Q: The target is the DNA/RNA-binding protein Alba-like domain-containing protein from Picocystis salinarum: MALANDEAAKAGSNRIQVSNTKKPLFFYVNLSKKFLQAHDEVELSALGMAISSVVTVAEILKNQGYAVEKKIETSTVEVDGEMKNKPKQKAKLVIILGKSDKFDELMAAKDEETTK

The starting binder is a nanobody: QVQLQESGGGLVQAGGSLRLSCAASGRTFSLGIMGWFRKAPGKEREFVAAIALSIGDTYYADSVKGRFAFSRDNAKNTVYLQMNSLKPEDTAVYYCVASDQYTVDWSSDREYTYWGQGTQVTVSS

This is the structural model for those sequences.
Amino acid sequence: MALANDEAAKAGSNRIQVSNTKKPLFFYVNLSKKFLQAHDEVELSALGMAISSVVTVAEILKNQGYAVEKKIETSTVEVDGEMKNKPKQKAKLVIILGKSDKFDELMAAKDEETTK
Amino acid sequence: QVQLQESGGGLVQAGGSLRLSCAASGRTFSLGIMGWFRKAPGKEREFVAAIALSIGDTYYADSVKGRFAFSRDNAKNTVYLQMNSLKPEDTAVYYCVASDQYTVDWSSDREYTYWGQGTQVTVSS
Repeated sequence: MALANDEAAKAGSNRIQVSNTKKPLFFYVNLSKKFLQAHDEVELSALGMAISSVVTVAEILKNQGYAVEKKIETSTVEVDGEMKNKPKQKAKLVIILGKSDKFDELMAAKDEETTK
Repeated sequence: QVQLQESGGGLVQAGGSLRLSCAASGRTFSLGIMGWFRKAPGKEREFVAAIALSIGDTYYADSVKGRFAFSRDNAKNTVYLQMNSLKPEDTAVYYCVASDQYTVDWSSDREYTYWGQGTQVTVSS
């Protein structure tokens, strides 16, 4: 059997769709940290107006030292509109982030502060 | 490329319990979120519950909080919805749903690309 150090930690996808909701940006920042902890990488995607939010989330994670940028991809996708006879095209952005060298240190320090 | 198979629906008296199952096949480890929606005659389809597979967080509609509980069996790629204290208002066709990625809009049916065929739940008064 192939040895995989991540079998127990990789239940489910590492992809988060950031959408245009009322959630504050730090909700997505903290969610991304949870995914990085579970998967070592997180893929953030957004369509249309939510693209600016995903860029901001990624920049916050990088500036706080939790993540490094691995890949950015842009594309145009067709989505089903509310009216099924009028498909829509939307811009899509995908950003793949990995753990920084300091991720585990920063998460341990954050957990210690929360406990206090 | 994921198929969802529901089971466990049926007829039950008010106050009773049922457990719905949804087995996923295909590229199941790529799923980010699984959940349940329901459709009753004369009503719009409504969100029931969802689980974020990689982090384990669960979400419930207010109408079912405290009565319905999510669980899963990773070895079987199956999620369960335990439905307790059932009411006639819970009568509906229940659909298992899934998406390849996590979404914070878990209550919006537009966010889910994979849908099961539905299982009927009928709660008699």

Where do they meet?

A: Every complex and outcome here is computed, not measured. Numbering is sequential, without an antibody scheme. The binder's CDR3 loop pairs with the target strand carrying R15 and Q17, CDR2 meets the target helix at K34 and F35, and CDR1 touches target S13.

Q: The first trial is S54->L + Q101->R + Y102->F. Binder S54 touches target A11 to S13 and H39, Q101 hydrogen-bonds to target Q17 and S45, and Y102 pairs with the strand. Before I order it, does it hurt binding?

A: No, it is predicted to help, and becomes the incumbent, the design to build on. L54 adds target N14, F35 and A38, F102 keeps the pairing, and R101 nears positively charged target R15 and K92. Leucine's packing may help, but no mutation is isolated.

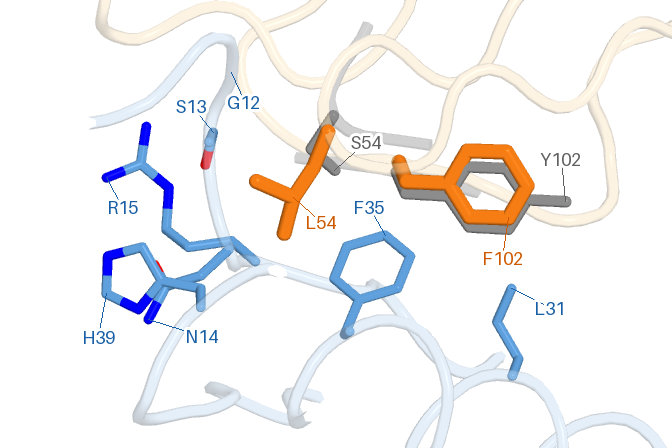
S54->L + Y102->F near target S13, R15 and F35, with old side chains gray, new ones orange and target residues blue. Throughout, dashed lines are the polar contacts of just the one model drawn; the text counts only contacts that most of the models share.

Q: What does L54->I + D100->W + V104->Y do to affinity? L54 meets target F35, D100 bonds to target S13 and R15, and V104 rests against target F27 and Y28.

A: Predicted affinity drops sharply, with no reliable pose. The larger rings may crowd the interface.

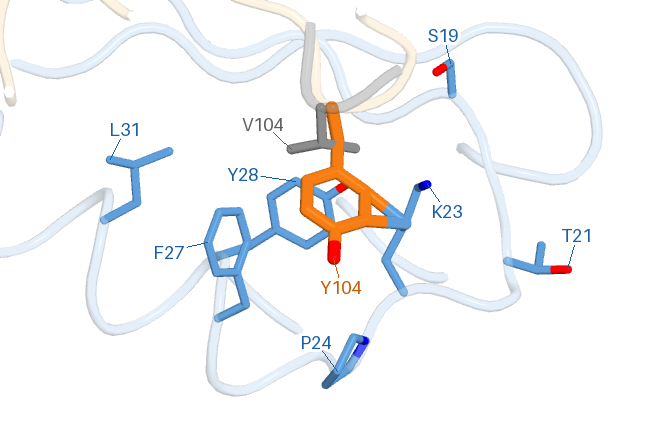
V104->Y near target F27 and Y28.

Q: Say what L31->Y + L53->V + D57->L does. Binder L31 bonds to target S13, L53 grazes target A11 and G12, and D57 salt-bridges target K34.

A: It greatly loosens the modelled interaction. Placement is too uncertain to show why.

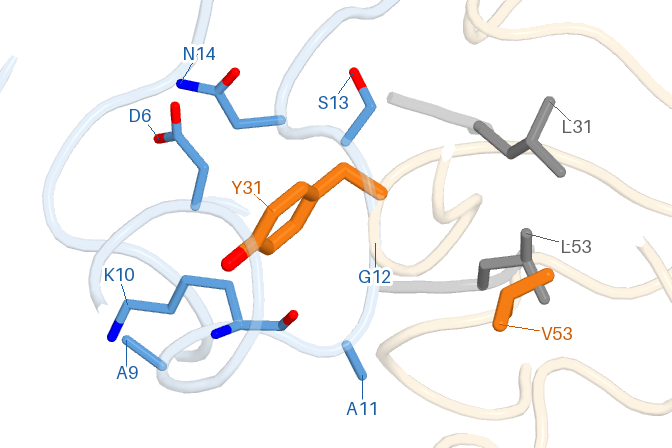
L31->Y + L53->V overlaid on the earlier pose, near target A11 to S13.

Q: Binder I33 has no steady target contact. Does I33->L hurt binding?

A: No, predicted binding improves, making this the incumbent. L33 makes no steady contact either, but D100 gains a salt bridge to target R15, and F102 gains target I16 and F27. The loops may settle differently.

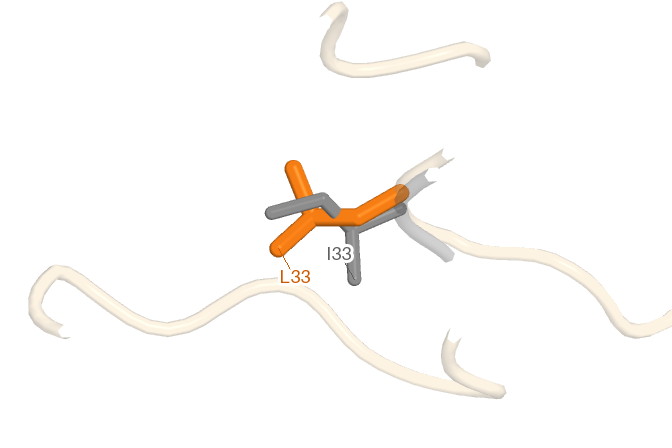
I33->L, with no target residue close enough to draw.

Q: How does F29->S + L54->A + D100->S affect affinity? The old residues touch target K10, the F35 patch, and S13 and R15, respectively.

A: Computed affinity falls steeply. S29 only grazes the target, A54 keeps just target F35, and S100 retains backbone bonding without the salt bridge. Lost packing and charge pairing probably both contribute.

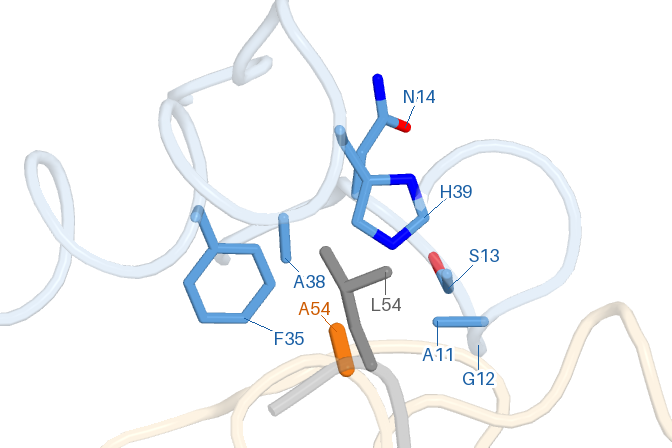
L54->A near target N14, F35 and H39.

Q: Say what L31->W + F102->L + V104->T does. Binder L31 bonds to target S13, while F102 and V104 share target F27.

A: The predicted interaction is far looser, with no dependable pose. Poorer hydrophobic coverage is one possibility.

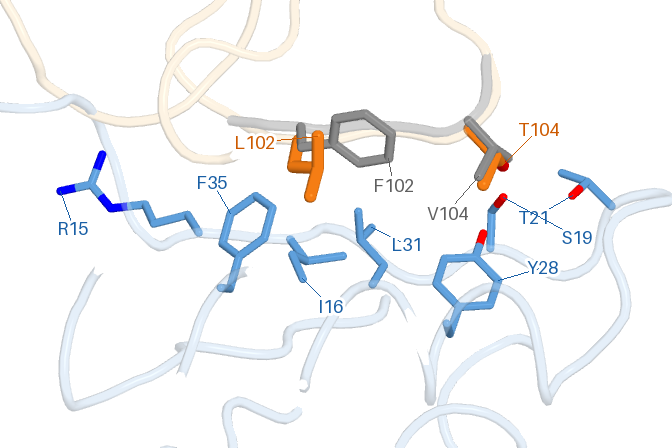
F102->L + V104->T overlaid on the earlier pose, near target I16, Y28 and L31.

Q: Would F29->D + L54->S + T103->P hurt? F29 touches target K10, L54 covers the F35 patch, and T103 brushes target Q17.

A: Yes, predicted binding suffers badly, and placement is uncertain. The starting design docks with S54, so the added charge or proline's backbone constraint may contribute.

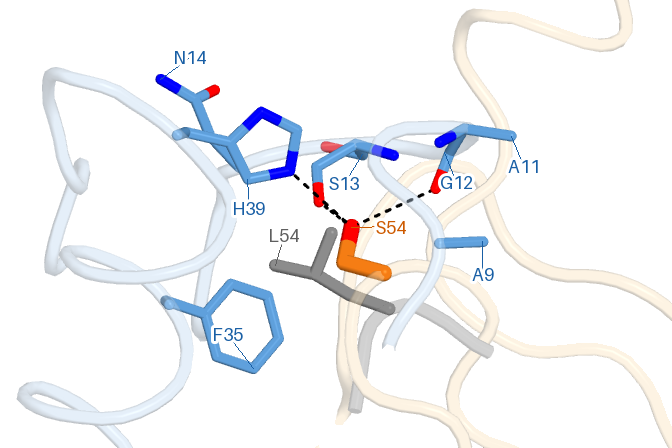
L54->S near target G12, F35 and H39.

Q: What does R101->L do to affinity? R101 lies against target R15 and hydrogen-bonds to target Q17.

A: It reduces predicted affinity. Leucine keeps both neighbours but loses the bond, while D100 loses its salt bridge and F102 loses target F27. Arginine may help position CDR3.

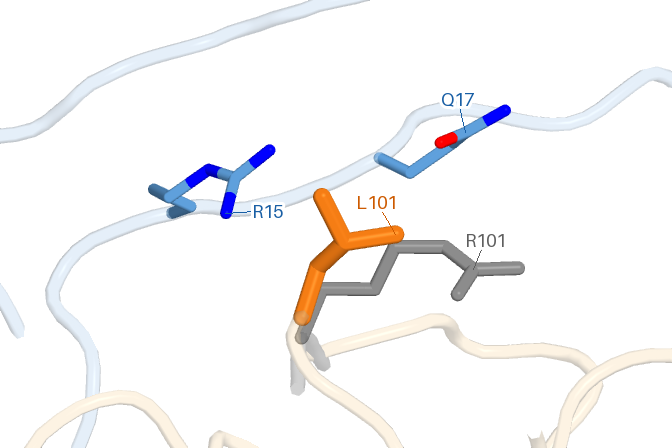
R101->L beside target R15 and Q17.

Q: Say what D100->S + R101->Y + F102->D does. All three line the target's R15 strand.

A: It severely loosens the modelled interaction, leaving no trustworthy pose. Aspartate at 102 probably suits its hydrophobic surroundings poorly.

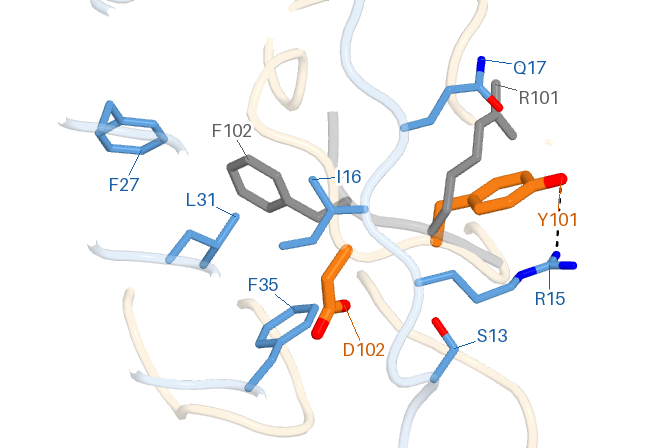
R101->Y + F102->D near target R15, I16 and Q17.

Q: Before I order L54->Q, does it hurt? L54 nestles among target N14, F35, A38 and H39.

A: Yes, predicted binding suffers greatly, with no settled pose. Polar glutamine seems a poor substitute in this partly hydrophobic pocket.

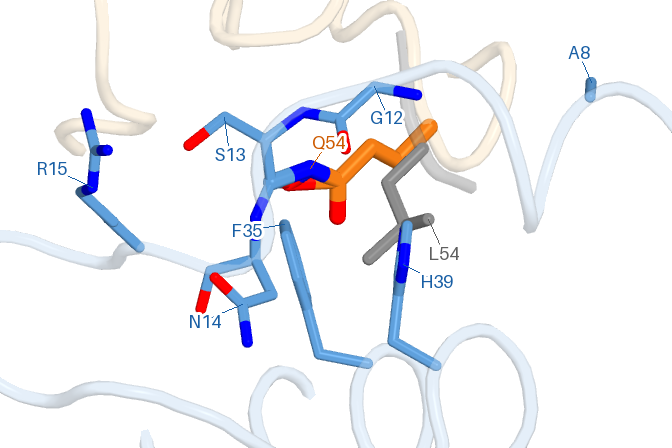
L54->Q near target N14, F35 and H39.

Q: Binder S107 has no lasting target contact. What does S107->D do to affinity?

A: It raises predicted affinity and joins the incumbent. Binder D107 and D105 both gain salt bridges to target K22, apparently outweighing V104's lost contact with target T21.

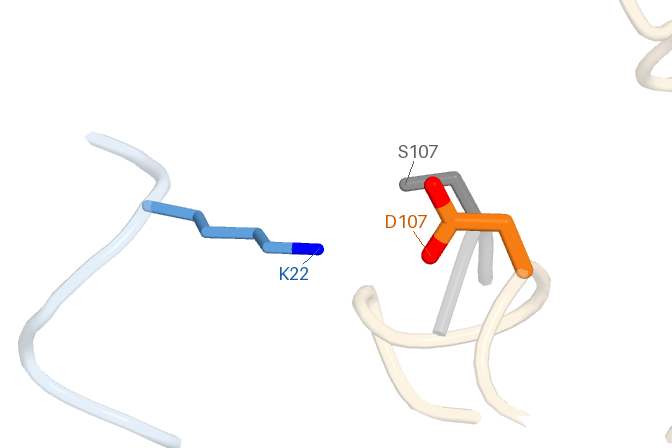
S107->D beside target K22.

Q: Say what L31->Y + I55->V + D100->G does. Binder L31 bonds to target S13, I55 touches target K34 and F35, and D100 pairs with target R15.

A: The computed interaction weakens drastically, without a reliable pose. Glycine cannot form the salt bridge, and valine may pack less fully.

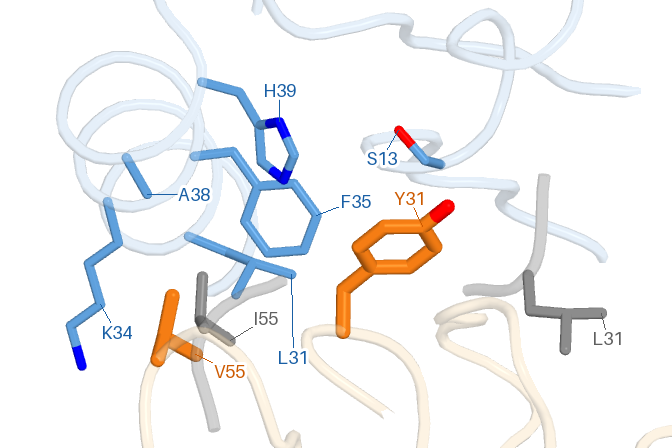
L31->Y + I55->V near target S13, K34 and F35.

Q: Does F29->Y + L31->F + D57->W hurt? Binder F29 now skims target G12 and S13, binder L31 bonds to that serine, and D57 pairs with target K34.

A: No, it helps in the prediction and becomes the incumbent. Y29 has no steady contact, F31 keeps the backbone bond, and R101 gains a hydrogen bond to target S45. W57 spreads over target F27, L31, K34, T114 and K116. That packing plausibly repays the lost salt bridge, though its contribution is not isolated.

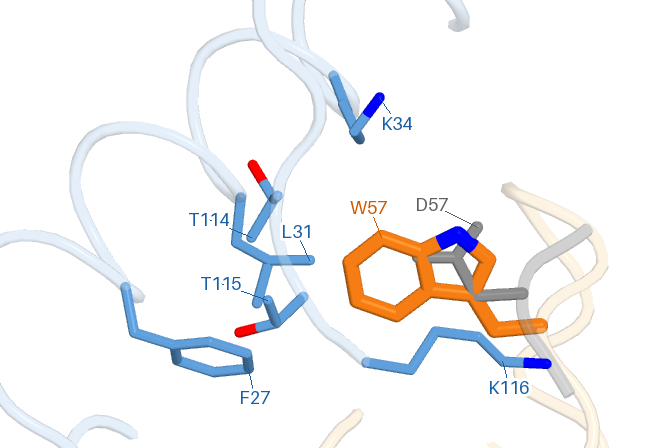
D57->W near target F27, L31, K34 and K116.

Q: What does L54->E do to affinity? L54 still sits against target F35, A38 and H39.

A: It sharply reduces predicted affinity, and no clear pose emerges. Burying a charge there is probably costly.

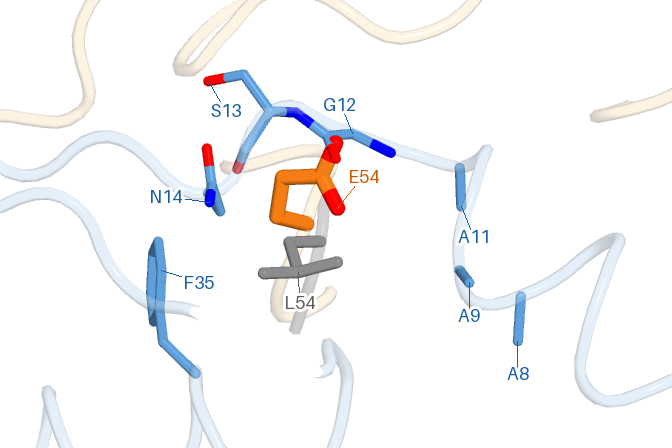
L54->E overlaid on the earlier pose, near target N14 and F35.

Q: Say what G32->I + Y59->A + D107->E does. G32 bonds to target S13, Y59 touches target K116, and D107 pairs with target K22.

A: The modelled interaction becomes much looser and its geometry uncertain. Isoleucine may not fit in glycine's space, though either other mutation could matter.

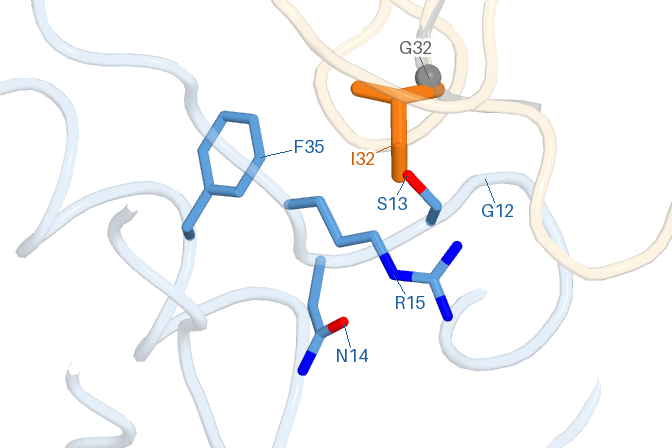
G32->I overlaid on the earlier pose, near target S13 and N14.

Q: Would L54->I + I55->R + F102->Q hurt? L54 and I55 share target F35, and F102 touches target I16, F27 and L31.

A: Yes, predicted binding suffers heavily, with no credible placement. Two hydrophobic contacts turn polar, and arginine may repel target K34.

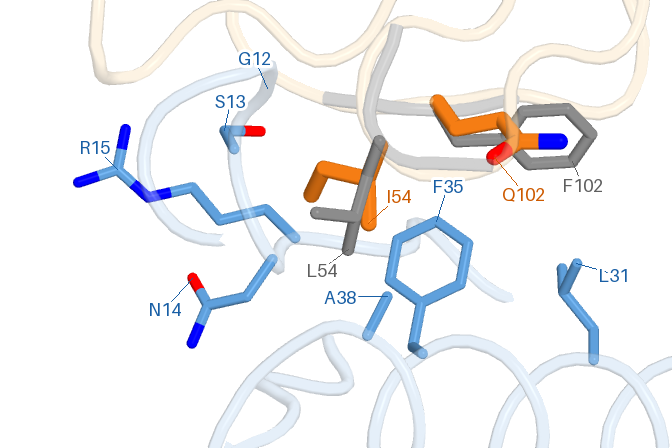
L54->I + F102->Q overlaid on the earlier pose, near target L31 and F35.

Q: What does V104->L do to affinity? V104 touches target K22, K23, F27 and Y28.

A: Predicted affinity falls. L104 and D105 lose packing against target K22, D100 loses its salt bridge, and F102 loses target F27. The longer side chain may displace CDR3.

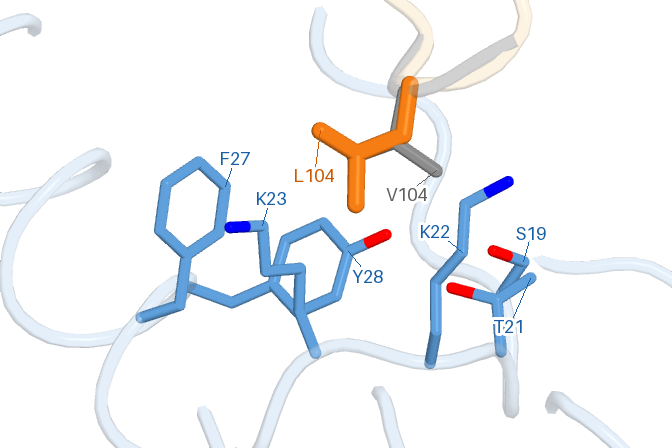
V104->L near target K22, F27 and Y28.

Q: Which design is best overall?

A: The incumbent carrying F29->Y + L31->F + I33->L + S54->L + D57->W + Q101->R + Y102->F + S107->D, predicted to bind far better than the start: QVQLQESGGGLVQAGGSLRLSCAASGRTYSFGLMGWFRKAPGKEREFVAAIALLIGWTYYADSVKGRFAFSRDNAKNTVYLQMNSLKPEDTAVYYCVASDRFTVDWDSDREYTYWGQGTQVTVSS

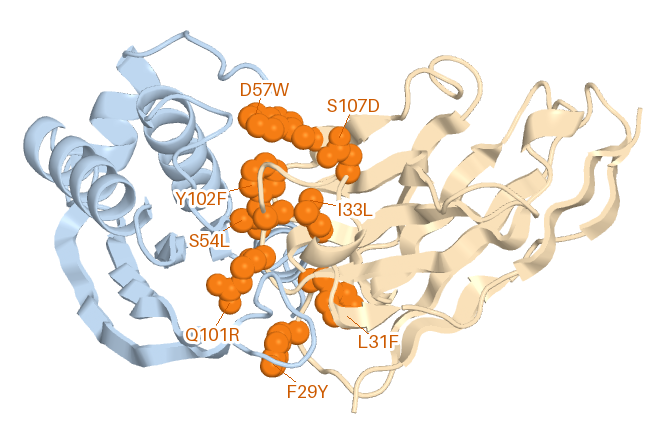
The final complex, with the target pale blue, the binder pale orange and mutated side chains as orange spheres.

Q: What does this target want from a binder?

A: The predictions favor backbone bonds to target S13, R15 and Q17, surrounded by fitted hydrophobic side chains. On the binder, that means L54 and I55 against target F35, aromatic W57 and F102 against target F27 and L31, and compact V104 beside target Y28. They also favor acids at binder 100, 105 and 107 facing target R15 and K22, arginine at 101, and leucine at 33 as indirect support.

Single mutations argue against glutamine or glutamate at binder 54 and leucine at 101 or 104. Polar replacements for F102, losing D100 and enlarging G32 also look unfavorable, but that evidence comes only from combinations.